The target is an RES domain-containing protein from Aeromonas: MAEFYRLVKTKFKDSAFTGEGAKAYGGRWNRKGTPCVYLGGSIAICVLETLVHLESPDDLANFTLFTLSVPDELISKLEPLPVDWKNVPAPGHVQDAGDRWLKSLSSLALIVPSTITEETNAILNPLHPEADRIIKTAIERQQPIDPRLFKS

The starting design is a 71-residue minibinder: QEERIRREIRELMQAMMDNGYFARDEIREVRRLIRELRRLMREDGEDDEEIEEELAEYEDILDIYESDVAL

This is the structural model for those sequences.
């Protein structure tokens, strides 16, 4: 079992595992049109990523954290890693690599690198046959962000 | 000045949508431009529902992206 985390604004918690945002707009590891769920490898990575985007201290209390445990046999690692995966905007062939994994249905979760730390993140395929069963086991809790972390 | 800012917002949003990837600095710039446009409209006493609906729609898109996709 490995643990992964998803930190979302509480107003979006009911769609946290649908992958519809990534489907609508595209992400680093998916093309527009392919649903994909983005997971952090630690609670700390999730909080850091949220703080990077946070515009106001008024939102600090409005986050929900999901903890998801995934069996090791449902986890793959992205290999080979494209040398330019860190580029901004995400290169099309990087998005294509994630899309190929998503469409293959070969595993539920794919370990990917993080741009923020040396730790890893994951993407999860919401269309995988095991997705509903594993997602139902997610543990949900409020995760307020300590106001000392927000710089005004 | 308001029309120029409105055009910049549209151009940035369109570029992100066309690229199929929302860069963090572009998101921040769009949000900054929206705040600036609303400030100028308040200073001029403007209350344009069509503009405000457009801006709210962009903010909804950014909120969804940041909640769902940002890693």

The site brings together several stretches of the target. Arg6, Lys9 and Lys11 offer positive charge near the ring of Phe12. Tyr25 offers another aromatic surface, and Gly27, Arg28, Pro89 and Ala90 form a neighboring patch. Tyr38, Glu49, Val52, His53 and Glu55 make up much of the rest. The binder meets this surface with three helices, the loop after helix 1 and a short C-terminal tail.

All the structures and binding effects described here are inferred by computation, and none has been observed in an experiment. Every substitution is in the binder, and each design is built on the running best and compared with it.

## Design 1: Asp68Leu and Leu71Gln

Asp68, in helix 3, forms a salt bridge with the target's Arg6 and hydrogen bonds to Arg6 and Gly21. Leu71, the last residue, lies against the target's Tyr38, Leu39 and Glu49. In which direction do Asp68Leu and Leu71Gln push binding?

Prediction: Downward, so the starting design remains the running best.

Leu68 packs against the target's Gly21, Ala22 and Tyr38, but the links to Arg6 are gone. Gln71 keeps Tyr38 and hydrogen bonds to the Arg28 backbone. Elsewhere, helix 2 gains contacts around the target's His53, while the binder's Met17 leaves Tyr25. Losing the salt bridge is a plausible cost, though either substitution could be responsible.

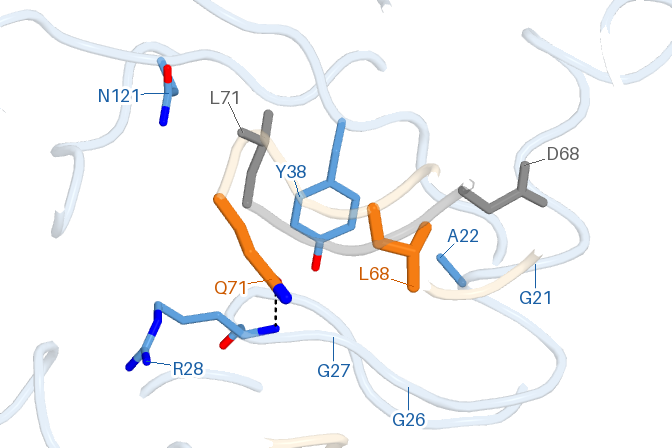
Asp68Leu and Leu71Gln near the target's Gly21, Ala22, Arg28 and Tyr38, with old side chains in gray, new ones in orange and target residues in blue. Throughout, dashed lines are the polar contacts of just the one model drawn; the text follows the consensus of the predictions, so the two can differ.

## Design 2: Ser67Asn

Ser67, in helix 3, hydrogen bonds to the backbone of the target's Lys9 and touches Phe12. Does Ser67Asn reduce the binder's affinity for the target?

Prediction: No, affinity seems to increase, and this becomes the running best.

Asn67 keeps both interactions, adds packing against Lys9 and hydrogen bonds to Arg6 through its own backbone. The larger amide probably fills the space better while still satisfying the target's backbone.

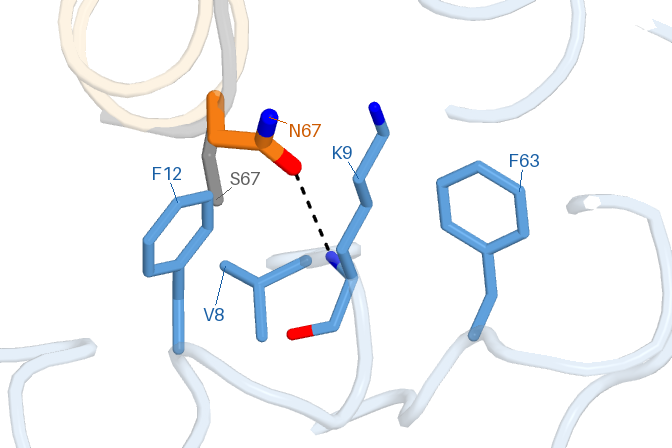
Ser67Asn beside the target's Val8, Lys9 and Phe12.

## Design 3: Met17Leu and Glu66Ile

Met17, in helix 1, touches the target's Tyr25, and its backbone hydrogen bonds to Lys32. Glu66, in helix 3, rests against the target's His53. Do Met17Leu and Glu66Ile leave binding unchanged?

Prediction: No, binding drops sharply, and both are discarded.

No reliable bound structure emerges, so there are no new contacts to inspect. Both replacements are branched and nonpolar, and either might fit poorly where a more flexible side chain sat.

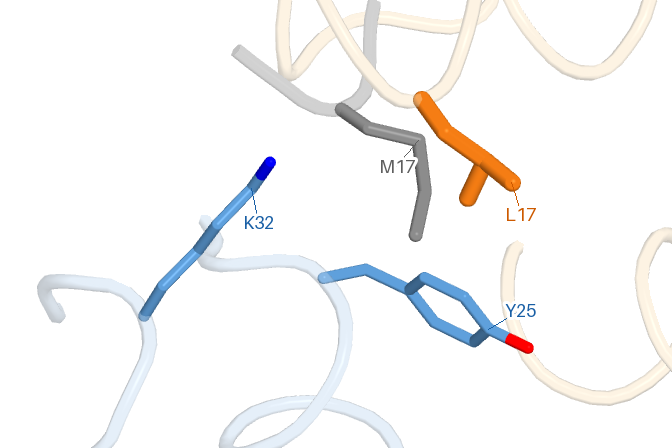
Met17Leu with the target's Tyr25 and Lys32.

## Design 4: Tyr21Phe and Asp63Glu

Tyr21, in the loop after helix 1, covers the target's Gly27, Arg28, Pro89 and Ala90 and hydrogen bonds to Arg28. Asp63, in helix 3, pairs with the target's Lys11 and touches Phe12. Which way do Tyr21Phe and Asp63Glu move binding?

Prediction: Upward, and both carry forward into the running best.

Phe21 covers the same patch without the hydrogen bond. Glu63 forms salt bridges with both Lys9 and Lys11 and packs against Lys9 and Phe12. The ring may be what matters at 21, and the extra reach may help at 63, but the credit cannot be divided.

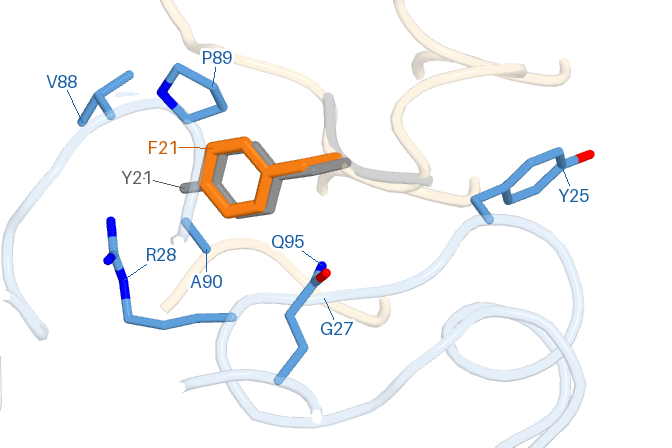
Tyr21Phe among the target's Gly27, Arg28, Pro89 and Ala90.

## Design 5: Asn19Arg and Ala70Ser

Asn19, in helix 1, has no consistent contact with the target. Ala70, in the tail, touches the target's His53. Do Asn19Arg and Ala70Ser lower affinity?

Prediction: No, affinity appears to rise, making this the running best.

Arg19 reaches the target's Pro89. Ser70 sits against Tyr38 and hydrogen bonds to Glu49, while the binder's Leu71 gives up Tyr38 and Leu39. A long side chain finding new surface and a small hydroxyl finding a carboxylate could each contribute.

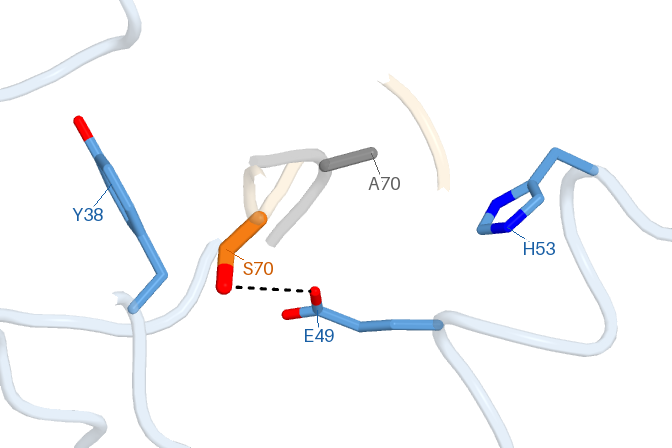
Ala70Ser with the target's Tyr38, Glu49 and His53.

## Design 6: Phe22Tyr and Glu63Ala

Phe22, in the loop after helix 1, packs against the target's Tyr25. Glu63 bridges the target's Lys9 and Lys11. Does binding stay the same with Phe22Tyr and Glu63Ala?

Prediction: No, it falls steeply, and the running best stays.

The complex cannot be modelled with confidence. Alanine cannot make salt bridges, which suggests one cause, although the added hydroxyl at 22 may also matter.

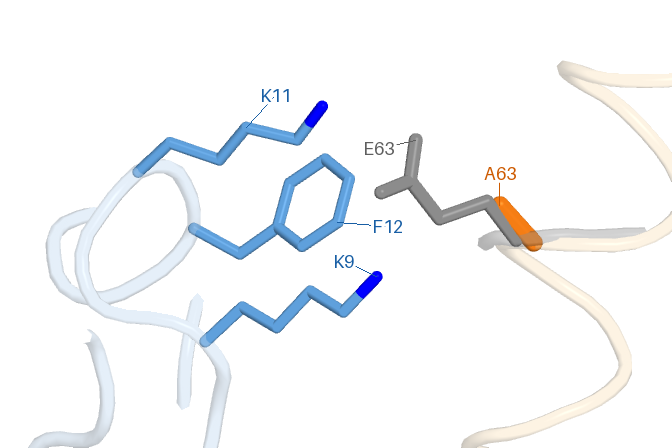
Glu63Ala laid onto the earlier design's pose, near the target's Lys9, Lys11 and Phe12.

## Design 7: Met17Asp and Tyr65Phe

In the running best, Met17 contacts the target only through its backbone hydrogen bond to Lys32. Tyr65, in helix 3, lies against the target's Tyr25. In which direction do Met17Asp and Tyr65Phe push binding?

Prediction: Downward, so neither is kept.

Asp17 retains the hydrogen bond and adds a salt bridge with Lys32, and Phe65 still touches Tyr25. The binder's Asp68 gains a hydrogen bond to the Ala22 backbone, while its Leu71 loses packing against Glu49. These contacts do not readily explain the decline, and a new salt bridge is evidently no guarantee of a predicted gain.

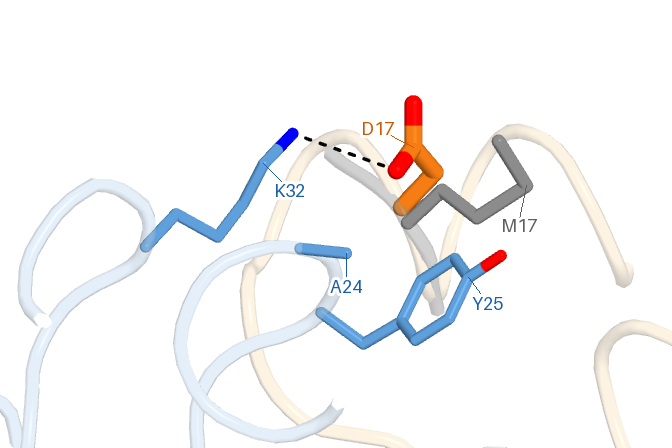
Met17Asp near the target's Ala24, Tyr25 and Lys32.

## Design 8: Glu63Arg and Glu66Gln

On helix 3, Glu63 pairs with the target's Lys9 and Lys11, and Glu66 touches His53. Do Glu63Arg and Glu66Gln reduce affinity?

Prediction: Yes, affinity seems to decrease greatly, and both are dropped.

The binder has no dependable placement on the target. Arginine beside the lysines would probably replace attraction with repulsion, though the charge lost at 66 could contribute too.

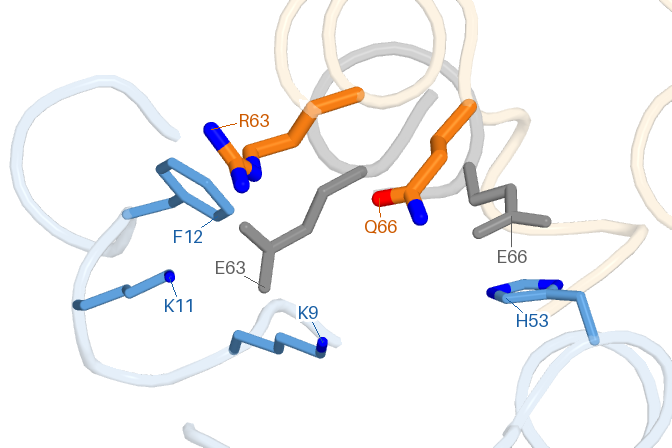
Glu63Arg and Glu66Gln laid onto the earlier design's pose, with the target's Lys9, Lys11, Phe12 and His53.

## Design 9: Gly20Arg and Leu71Tyr

Gly20, just after helix 1, hydrogen bonds through its backbone to the target's Gln95. Leu71 now nestles against the target's Glu49, Val52 and Ile116, with its backbone bonded to Arg28 and Glu49. Do Gly20Arg and Leu71Tyr leave binding unchanged?

Prediction: No, binding goes far down, and the running best stands.

The bound arrangement is too uncertain to read. Glycine may permit a turn that arginine resists, or tyrosine may be too bulky for the tail's niche.

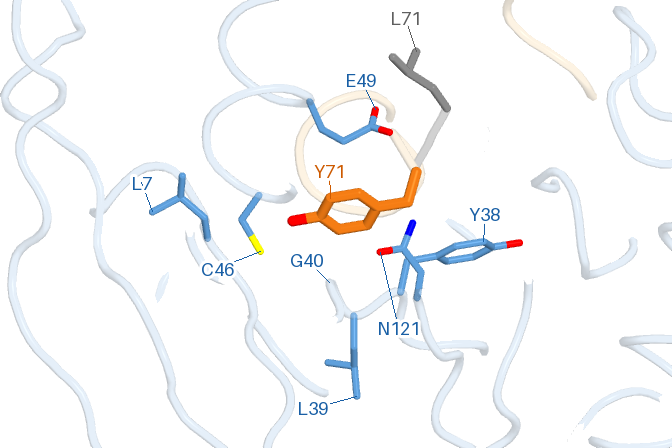
Leu71Tyr near the target's Tyr38, Leu39 and Glu49.

## Design 10: Glu63Phe

Besides pairing with the target's lysines, Glu63 packs against its Phe12. Which way does Glu63Phe push binding?

Prediction: Steeply downward, so Glu63 stays.

No convincing complex forms in the model. A ring might in principle stack on Phe12, but it cannot replace the salt bridges. Because this substitution comes alone, it points directly to position 63, where negative charge probably matters more than nonpolar surface.

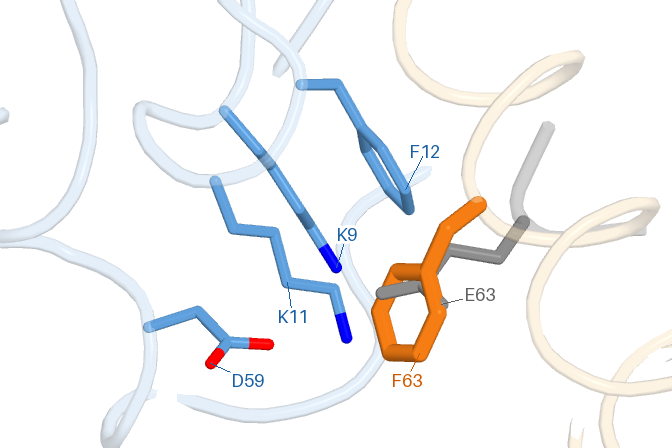
Glu63Phe with the target's Lys9, Lys11 and Phe12.

## Design 11: Phe22Glu and Glu63Gln

Phe22 meets the target's Tyr25, while Glu63 sits by Lys9, Lys11 and Phe12. Do Phe22Glu and Glu63Gln weaken the binder's hold?

Prediction: Yes, it appears much weaker, and neither carries forward.

The model settles on no trustworthy pose. Glutamine keeps glutamate's shape without its charge, consistent with a need for an acid at 63. However, trading the ring at 22 for a carboxylate could be damaging by itself.

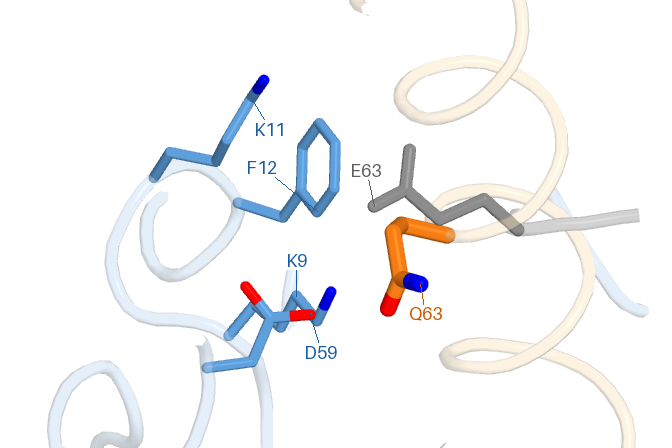
Glu63Gln near the target's Lys9, Lys11 and Phe12.

## Design 12: Phe21Tyr

Phe21 lies across the target's Gly27, Arg28, Pro89 and Ala90. Phe21Tyr restores the starting residue. Does it leave binding unchanged?

Prediction: No, binding drops markedly, and Phe21 is retained.

A single hydroxyl is enough to leave the pose unresolved. Yet tyrosine occupied this patch in earlier designs and even hydrogen bonded to Arg28, so those contacts do not explain the result. The preference for phenylalanine may depend on the other substitutions now present.

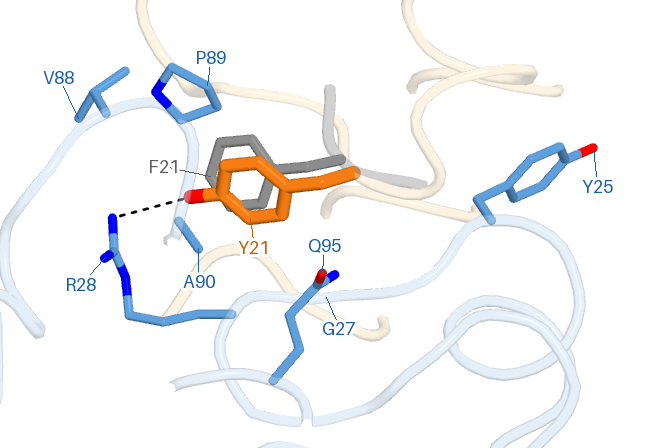
Phe21Tyr among the target's Gly27, Arg28, Pro89 and Ala90.

## Design 13: Arg19Asn and Phe22Leu

Arg19 leans on the target's Pro89, and Phe22 on its Tyr25. In which direction do Arg19Asn and Phe22Leu push binding?

Prediction: Far downward, so both are set aside.

No credible interface is available to examine. Asparagine at 19 was tolerated earlier, which casts some suspicion on the loss of the ring at 22, but neither substitution is tested alone.

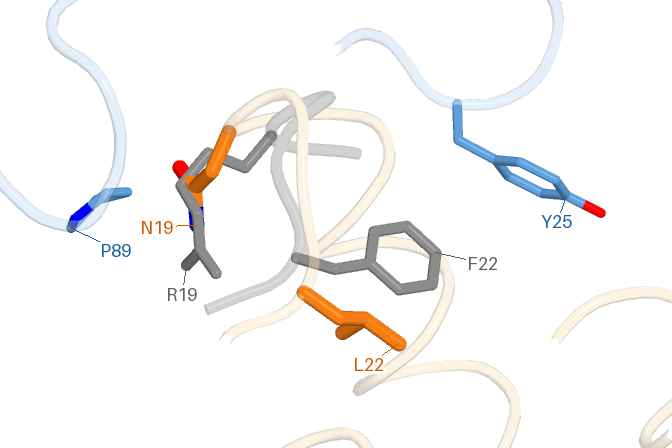
Arg19Asn and Phe22Leu with the target's Pro89 and Tyr25.

## Design 14: Phe22Pro and Arg35Gln

Phe22 contacts the target's Tyr25, and Arg35, in helix 2, forms a salt bridge with its Glu55. Do Phe22Pro and Arg35Gln reduce affinity?

Prediction: Yes, affinity seems to fall a long way, and the running best is unchanged.

Where the binder would sit is unclear. Proline removes the aromatic ring and constrains the loop, while glutamine gives up the charge pairing, and either could account for the loss.

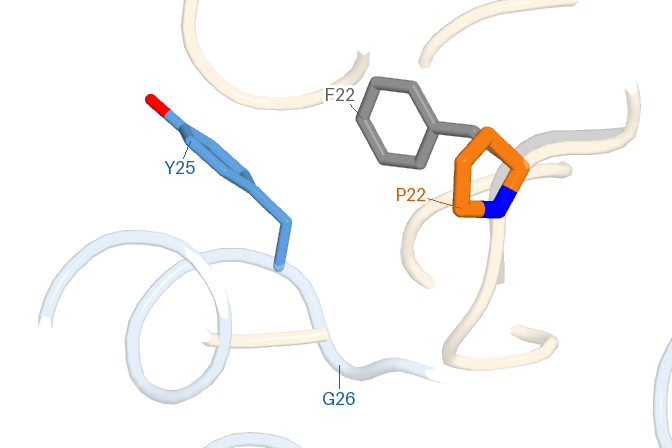
Phe22Pro laid onto the earlier design's pose, beside the target's Tyr25 and Gly26.

## Design 15: Glu66Gln and Leu71Ile

Glu66 touches the target's His53, and Leu71 fits against Glu49, Val52 and Ile116. Is binding the same after Glu66Gln and Leu71Ile?

Prediction: No, it declines sharply, and neither is adopted.

Conservative as both look, the modelled complex becomes unreliable. The missing charge at 66 may be responsible, or isoleucine's branch near the backbone may disturb the tail.

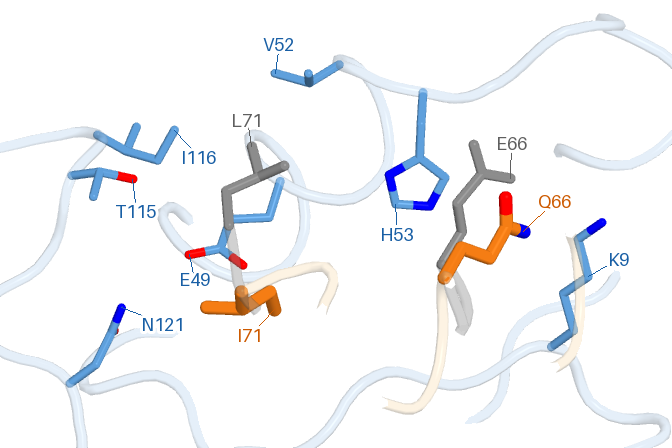
Glu66Gln and Leu71Ile laid onto the earlier design's pose, with the target's Glu49, Val52, His53 and Ile116.

## Design 16: Phe21Ala and Glu66Met

Phe21 spans the target's patch around Arg28 and Pro89, and Glu66 adjoins His53. Which way do Phe21Ala and Glu66Met move binding?

Prediction: Strongly downward, so both are left behind.

The binder's position cannot be pinned down. Alanine would probably leave much of the patch uncovered, and methionine offers length at 66 without the charge.

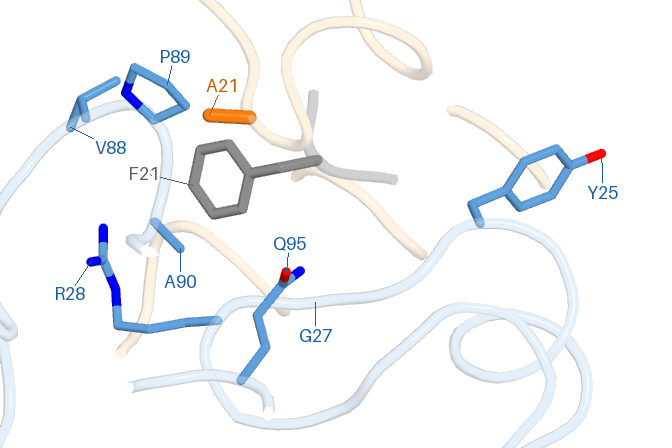
Phe21Ala near the target's Gly27, Arg28, Pro89 and Ala90.

## Design 17: Glu66Asn

Glu66's only steady target contact is its packing against His53. Does Glu66Asn reduce the binder's affinity?

Prediction: Yes, affinity seems to decrease greatly, and Glu66 stays.

Once more there is no well-defined complex, this time from a change at 66 alone. Isoleucine, glutamine and methionine also appeared here in designs that fared badly, and all these replacements lack negative charge. That charge may matter, though the modest contact with His53 does not explain so large an effect.

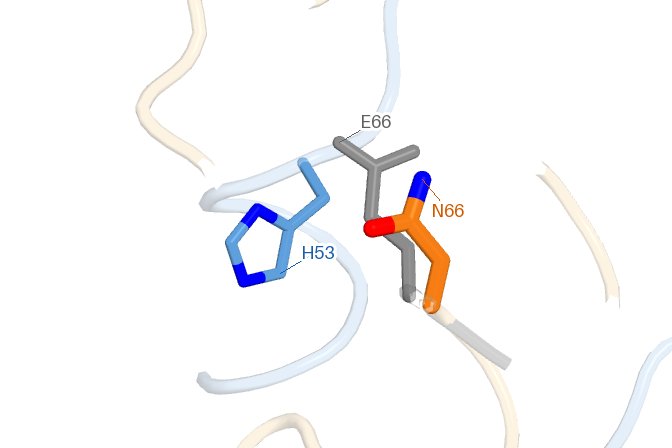
Glu66Asn beside the target's His53.

## What the target wants

The best design overall is Design 5, which carries Asn19Arg, Tyr21Phe, Asp63Glu, Ser67Asn and Ala70Ser. It has a confidently modelled interface and is predicted to bind far better than the start.

Its sequence is: QEERIRREIRELMQAMMDRGFFARDEIREVRRLIRELRRLMREDGEDDEEIEEELAEYEDILEIYENDVSL

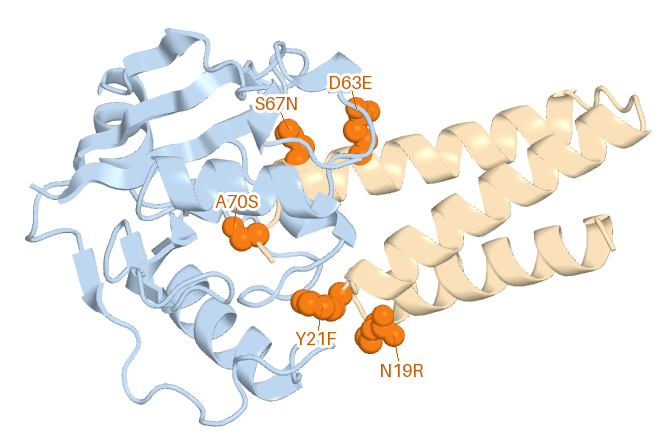
The whole final complex, with the target in pale blue, the binder in pale orange and the side chains that differ from the start as orange spheres.

On helix 3, the predictions favor glutamate at 63 facing the target's Lys9 and Lys11, glutamate at 66 beside His53, and asparagine at 67 against Phe12 and the Lys9 backbone. In the loop after helix 1, they favor phenylalanine at 21 over the Arg28 and Pro89 patch. These preferences have the firmest support, since each position was changed on its own.

Paired substitutions give more tentative support to arginine at 19 against the target's Pro89, phenylalanine at 22 against Tyr25 and aspartate at 68 paired with Arg6. In the tail, they point to a small hydroxyl at 70 for Glu49 and leucine at 71 against Val52 and Ile116. The binder's Ile61, Ile64 and Tyr65 also pack around the target's Tyr25, and its Arg35 pairs with Glu55, though their individual contributions are untested.

The predictions argue against removing the acids at 63 and 66, replacing the rings at 21 and 22, or altering Met17, Gly20 or Leu71 without care. At this interface, even a swap as mild as Phe21Tyr can bring a large predicted loss.